Researcher: An exposed phenylalanine sits amid the strands that form the binding site on our target, a DUF2808 domain-containing protein from Nostocales.

The target sequence is: MKPLLLLFSLLSFDSMMDCCHYLPRYFHSQPSSHLQSKAVNKKVMIKVSLLSQENKLPPLGIPPQARRDIGFATVFISLENHQMKNQTVIIKKIEVRNVSDRKLQSFSFQPKRIELKPLENSVIDIHLTNKIGYAGKDRVKAIITYQIGEEVNKIESEAVEVDRH

The starting design, a 67-residue helical minibinder, is: QEERRRRKRRMLNTMRKFMSDVMRSSEEQEAEEEDEELARLRRENVERQLMRMRDRYVRPLEEALRQ

A model of the two together, with the target as the first chain:
């Protein structure tokens, strides 16, 4: 059992009531079918976000551990299969880089395979850690290299600051 | 100290925007699905995934900013 109902209700209730039947379509104007045929190209839509943290302070009351994790990156990935058939998405690489100089932060990632049924959406979180923290004090981005079918593409998160302790 | 709180607030806003965008996309795709039962099950799955993200990532940021 989860105490999720307040946040779930607030977020979903308002959105669902507004999007239920008629108002969103009317409010947003009707799209032209001609424009739709030009734009239909994506098999899977992808969105990404990043949270970055660095914790150099040991837990209170516990002696420092020499090899504990210091740098943390959580990459959130939303995938939407817009096709009426199964799609396979391979996350081939995740890099975390400084914004200004593109220097690569020291994280490792093993490729991940995600299967999506027709019209299925999925949201996943990927944890990356390291023992040395983040180099520099710049903002960072996640760069995800992914494959759908035979096409390989890249997508970047928005730049974020590292939450340092 | 104040700068750390500003960074946490920006991180919180980033997460809220991401979750809102995902929910909106899910609602748009649900409207396209003719099978109402399947659409409901998929919406519930996305909602569960977003709830897990909220508990694990958003709530700790909110709590840190409350103190």
């Amino acid at each position: 059992m989860k105490p999720l109902l307040l946040l779930f209700s607030l977020l979903s209730f308002d959105s669902m009531m507004d999007c239920c039947h008629y108002l969103p379509r009317y409010f947003h104007s009707q799209p032209s079918s001609h424009l739709q045929s030009k734009a239909v190209n994506k098999k899977v839509m992808i969105k990404v976000s990043l949270l970055s943290q660095e914790n150099k302070l040991p837990p209170l009351g516990i002696p420092p551990q020499a090899r504990r994790d210091i740098g943390f990156a959580t990459v959130f990935i939303s995938l939407e299969n817009h096709q009426m058939k199964n799609q396979t998405v391979i996350i081939k690489k995740i890099e975390v880089r400084n914004v200004s100089d593109r220097k690569l932060q020291s994280f490792s990632f093993q490729p991940k395979r995600i299967e999506l049924k027709p019209l299925e959406n999925s949201v996943i979180d990927i944890h990356l850690t390291n023992k040395i923290g983040y180099a520099g004090k710049d903002r960072v981005k996640a760069i995800i290299t992914y494959q759908i079918g035979e096409e390989v593409n890249k997508i970047e998160s928005e730049a974020v600051e590292v939450d340092r302790h | 100290q104040e700068e750390r709180r500003r960074r946490k607030r920006r991180m919180l806003n980033t997460m809220r925007k991401f979750m809102s965008d995902v929910m909106r996309s899910s609602e748009e795709q649900e409207a396209e699905e003719e099978d109402e039962e399947l659409a409901r099950l998929r919406r519930e799955n996305v909602e569960r995934q977003l709830m897990r993200m909220r508990d694990r990532y958003v709530r700790p940021l909110e709590e840190a900013l409350r103190q």

Modeller: That is the target's Phe76, which both binder helices touch. All structures and binding effects here are predicted, and none is measured. Each round is compared with the baseline, the best design so far.

Researcher: Round 1 pairs V22T with R43I. The binder's Val22, on helix 1, grazes target Ser78 and Val123, while Arg43, on helix 2, has no steady contact. Is predicted binding stronger or weaker?

Modeller: Much weaker, with no reliable pose. Threonine may be too polar beside Val123, but the effects of the mutations cannot be separated.

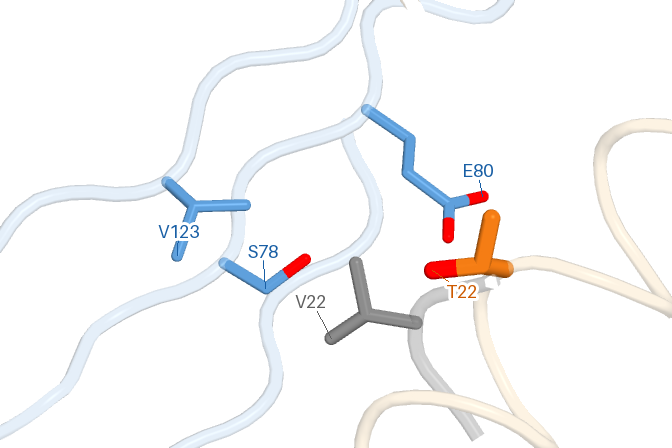
V22T near target Ser78, Glu80 and Val123, with the old side chain gray, the new one orange and target residues blue. Dashes in these pictures mark polar contacts in a single prediction; the text follows the consensus of the predictions, so the two can differ.

Researcher: Round 2 combines D21E and Q29R on helix 1. Asp21 rests against target Lys47, and Gln29 hydrogen-bonds to target Asn121 and the Asn81 backbone. What does the pair do to affinity?

Modeller: It reduces predicted affinity and leaves the pose uncertain. Either longer side chain could upset these closely spaced contacts.

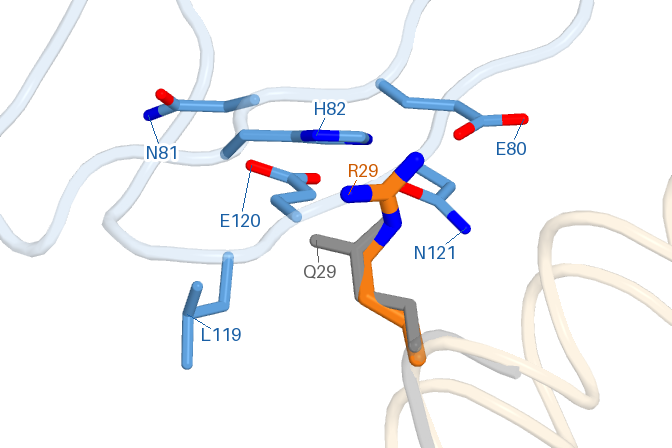
Q29R beside target Glu80, Asn81 and Asn121.

Researcher: Round 3 is L50P, where the helix 2 leucine touches target Val123. Is this variant predicted to bind more strongly?

Modeller: No, far more weakly, and it has no convincing placement. Proline lacks a backbone amide hydrogen and probably disrupts the helix.

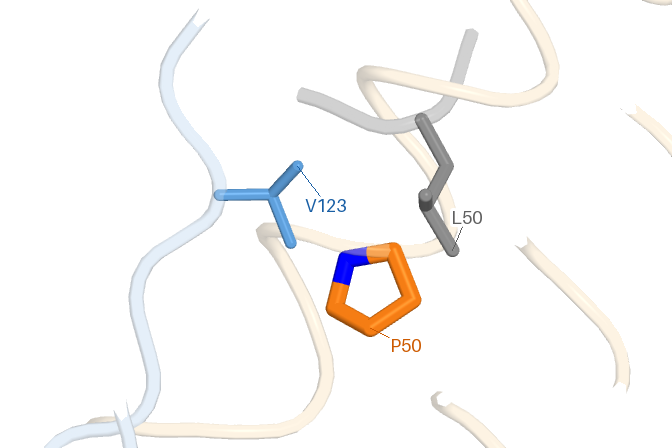
L50P beside target Val123.

Researcher: Round 4 changes Lys8 on helix 1, which forms a salt bridge with target Asp163. Briefly: K8N and binding?

Modeller: Little predicted effect, so the baseline stays. The bridge disappears and the pose shifts, costing Gln29 its hydrogen bonds. Binder Arg10 switches from target Glu161 to Asp163, and binder Arg7 meets Asp163 and His165, which may compensate.

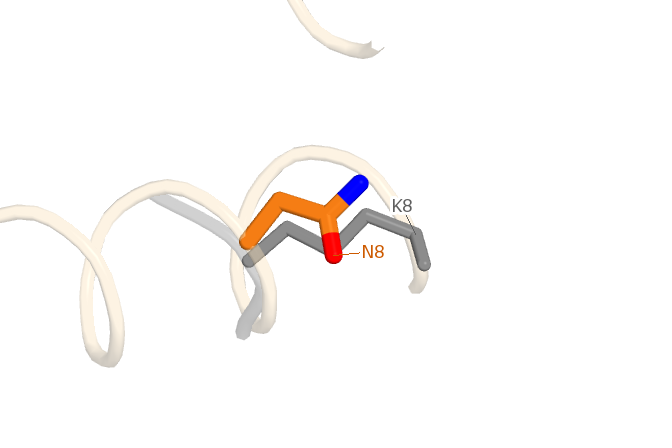
K8N, with no target residue close enough to draw.

Researcher: Round 5 brings E27S and Q49A. Glu27 on helix 1 has no steady partner, while Gln49 on helix 2 lies against target Ser122 and Val123, hydrogen-bonding to the latter's backbone. Stronger or weaker?

Modeller: Weaker in the prediction, with the pose unresolved. Alanine cannot make that bond to the strand, a plausible cause, although E27S may contribute.

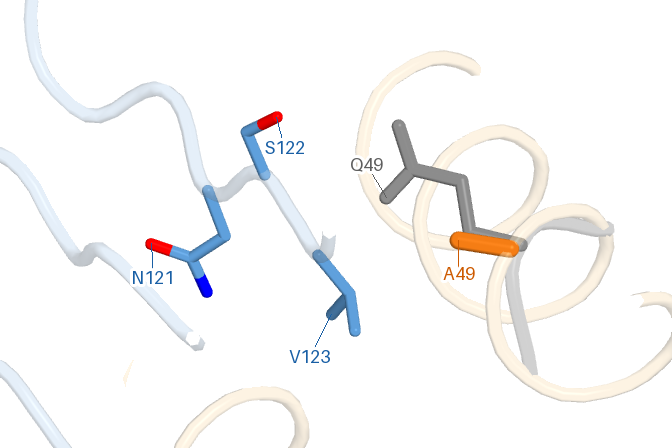
Q49A beside target Asn121, Ser122 and Val123.

Researcher: Round 6 is S25H. Ser25 on helix 1 hydrogen-bonds to target Glu80. What happens to affinity?

Modeller: Computed affinity falls, and no dependable pose emerges. Histidine may be too bulky where a small hydroxyl reaches the carboxylate.

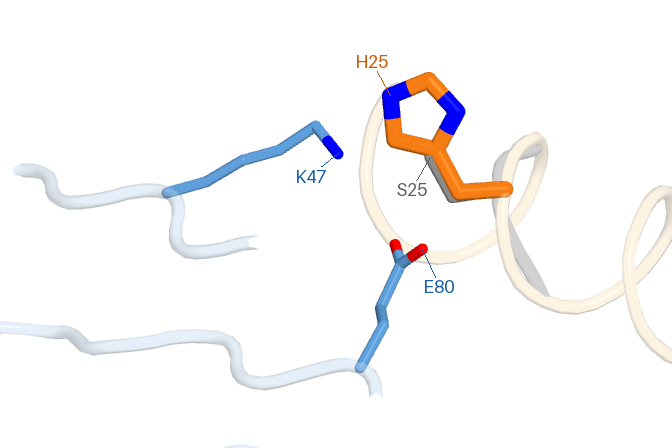
S25H near target Lys47 and Glu80.

Researcher: Round 7 is F18Y. Phe18 on helix 1 nestles among target Lys47, Val48, Ser49, Phe76 and Ser78. Is tighter binding expected?

Modeller: No, much weaker binding, without a trustworthy pose. The added hydroxyl may lack room or be buried without a partner.

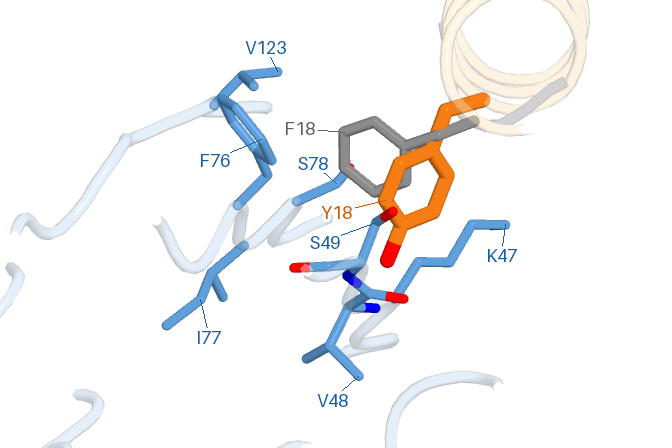
F18Y among target Lys47, Val48, Ser49, Phe76 and Ser78.

Researcher: Round 8 alters Glu47 on helix 2, which makes no lasting target contact. E47M and binding?

Modeller: About equal as modelled, so it is not kept. Methionine finds no steady partner either, suggesting this position matters little, though the pose shifts and binder Glu33 meets target Leu119.

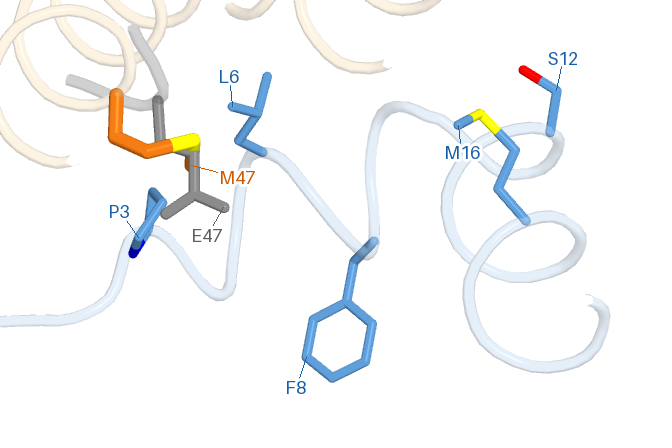
E47M with target Pro3, Leu6, Phe8, Ser12 and Met16.

Researcher: Round 9 is Y57L. Tyr57 on helix 2 contacts target Leu51, Thr74 and Phe76, and both touches and hydrogen-bonds to Asp125 and His127. Which word fits, stronger or weaker?

Modeller: Weaker, by a large predicted margin, and the new contacts are uncertain. Leucine lacks both the broad ring and the hydroxyl, which probably suit this partly greasy, partly polar patch.

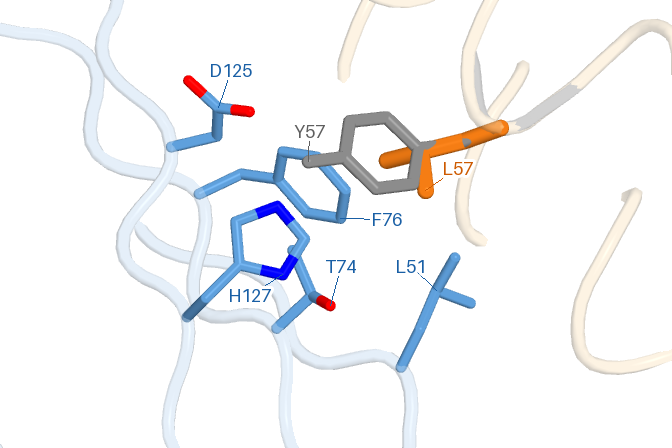
Y57L near target Leu51, Thr74, Phe76, Asp125 and His127.

Researcher: Round 10 joins E3N to S25H on helix 1. Glu3 has no regular contact, and Ser25 bonds to target Glu80. What does that do to affinity?

Modeller: It lowers predicted affinity, with no settled pose. This resembles S25H alone, so E3N offers no evident rescue.

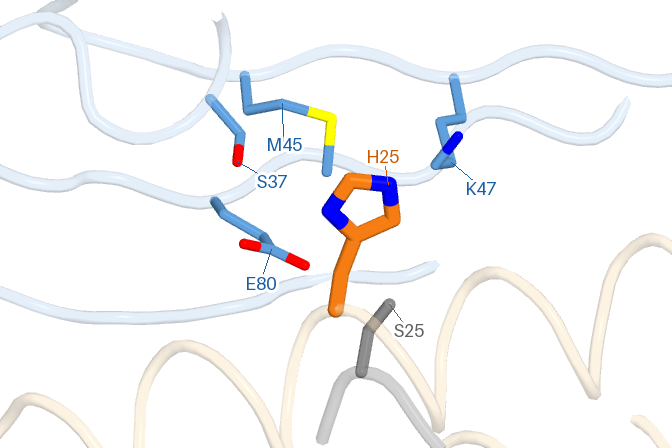
S25H with target Ser37, Met45, Lys47 and Glu80.

Researcher: Round 11 is Q29E, replacing the glutamine that bonds to target Asn121 and the Asn81 backbone. Is it predicted to bind more strongly?

Modeller: No, more weakly, and its placement is unclear. Glutamate keeps the shape but cannot donate a hydrogen bond, and target Glu80 may repel it. A neutral amide seems preferable, consistent with the variant carrying Q29R.

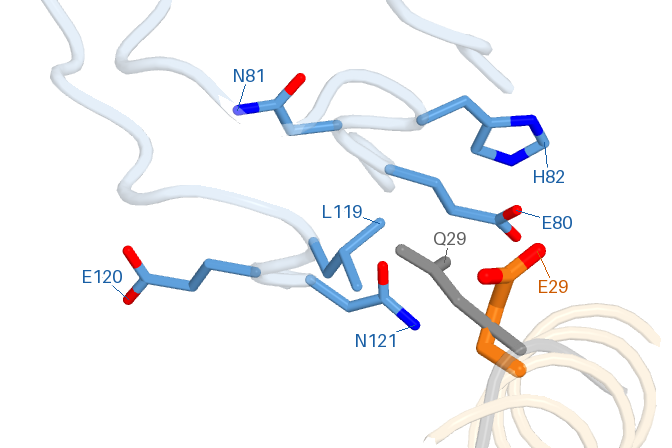
Q29E beside target Glu80, Asn81 and Asn121.

Researcher: Round 12 changes Ser25, the hydrogen-bond partner of target Glu80. In short: S25E and binding?

Modeller: Severely impaired in the prediction, with no credible pose. Like histidine, glutamate may crowd the site, and it also brings negative charge toward Glu80.

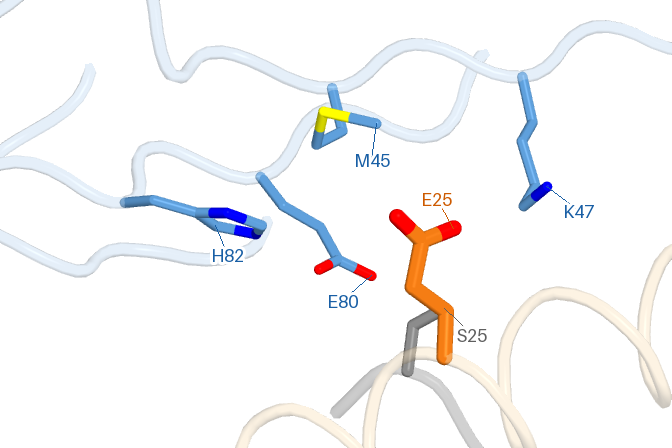
S25E near target Met45, Lys47, Glu80 and His82.

Researcher: Round 13 is F18K, replacing the ring seated between the target strands bearing Val48 and Phe76. Stronger or weaker?

Modeller: Far weaker, as computed, and the binder cannot be placed reliably. Burying a charge is probably costly. Together with F18Y, this suggests the spot prefers a wholly nonpolar ring.

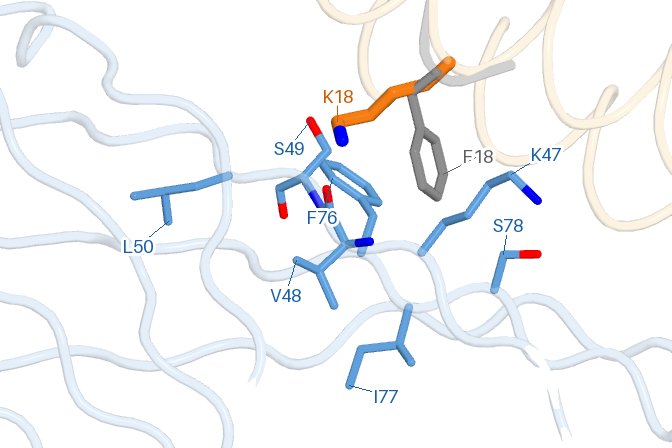
F18K among target Lys47, Val48, Ser49, Phe76 and Ser78.

Researcher: Round 14 is M15L, still on the starting design. Met15 on helix 1 leans on target Leu51 and Phe76. How does affinity respond?

Modeller: Predicted affinity rises, and this becomes the baseline. Leu15 keeps only the Phe76 contact, and the shifted pose takes binder Leu50 and Met53 off target Val123. Those losses do not explain the gain, though the less flexible leucine may cost less to hold in place.

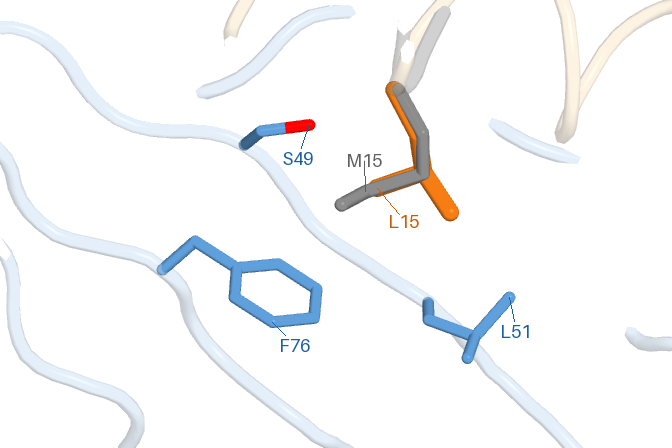
M15L beside target Ser49, Leu51 and Phe76.

Researcher: Round 15 adds R7F. In this baseline, Arg7 on helix 1 lies against target Glu161 and forms a salt bridge with it. Is stronger binding predicted?

Modeller: No, much weaker binding, so R7F is dropped. The pose moves, with Phe7 against target Asp163 and binder Arg4 against target His165. A nonpolar ring is probably a poor substitute for positive charge on this acidic stretch.

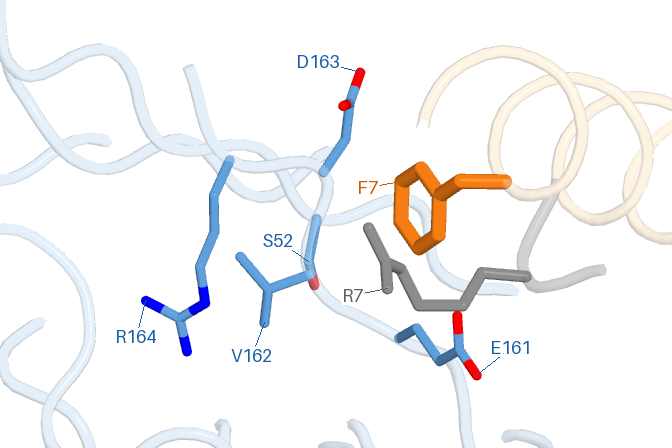
R7F near target Glu161, Val162, Asp163 and Arg164.

Researcher: Round 16 changes Met53 on helix 2, which now touches target Phe76. Briefly: M53I and binding?

Modeller: A large predicted improvement, so M53I joins M15L in the baseline. Ile53 touches target Phe76 and Asp125, and the pose shifts to bring binder Phe18 and Leu50 against target Val123. The branched side chain may let the helices sit more snugly, outweighing a new approach of binder Glu3 to the like-charged target Glu161.

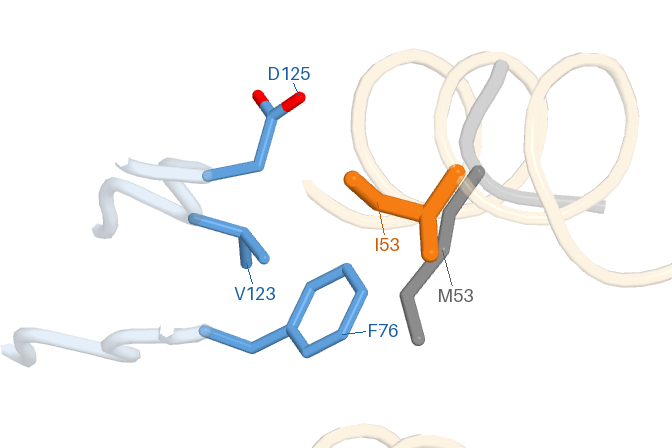
M53I beside target Phe76, Val123 and Asp125.

Researcher: Round 17 combines R10K and S26L on helix 1. Arg10 forms a salt bridge with target Glu161, and Ser26 just brushes target Glu80 and Asn121. Stronger or weaker?

Modeller: Much stronger by prediction, and both are kept. Lys10 retains the bridge, while Leu26 only skims Asn121. Binder Thr14, Leu38 and Arg42 gain packing against target Leu51, Leu119 and Asn121, respectively. Arg42 stops packing against Leu119, and binder Gln49 and Arg52 lose hydrogen bonds to the target backbone at Asn121 and Val123. Better packing overall may be responsible, but neither mutation can be credited alone.

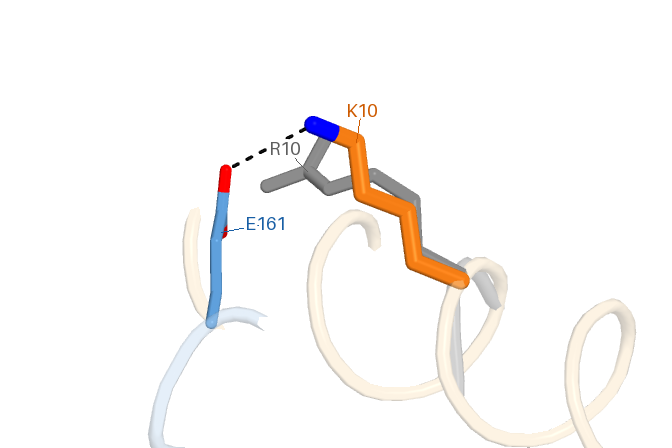
R10K beside target Glu161.

Researcher: Which design is best overall?

Modeller: The one carrying R10K, M15L, S26L and M53I. It is predicted to bind far better than the start, with a confidently modelled interface.

Its sequence is: QEERRRRKRKMLNTLRKFMSDVMRSLEEQEAEEEDEELARLRRENVERQLMRIRDRYVRPLEEALRQ

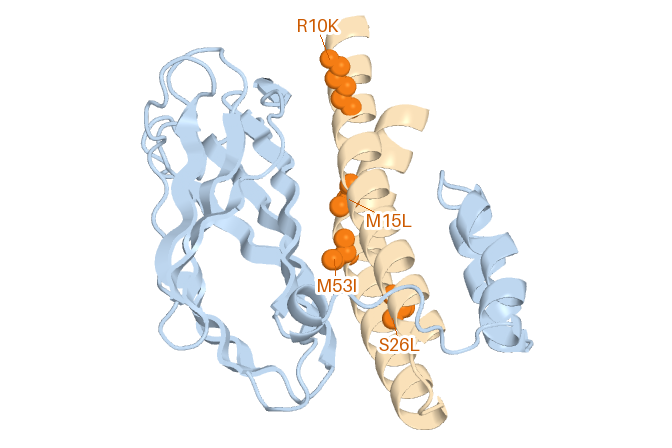
The whole final complex, with the target pale blue, the binder pale orange and side chains that differ from the start as orange spheres.

Researcher: What does this target want from a binder?

Modeller: The predictions favor close nonpolar packing around target Phe76, supplied by the binder's Phe18 and Tyr57 rings and its branched Leu15 and Ile53. Tyr57 also offers a hydroxyl to target Asp125.

Around that core, they favor neutral hydrogen-bonding groups on the binder: a small Ser25 for target Glu80, Gln29 for target Asn121, and probably Gln49 for the target's Val123 backbone. Positive charge suits the target's acidic Glu161 and Asp163, especially at binder position 7, whereas Lys8 appears replaceable. Lys10 and Leu26 are supported only as a pair. Binder Arg52 and Arg56 form salt bridges with target Asp125, though no round tests them.

The predictions disfavor proline within helix 2, added polarity at position 18, bulk or negative charge at 25, an acid at 29, and trading Arg7 or Tyr57 for a purely nonpolar side chain.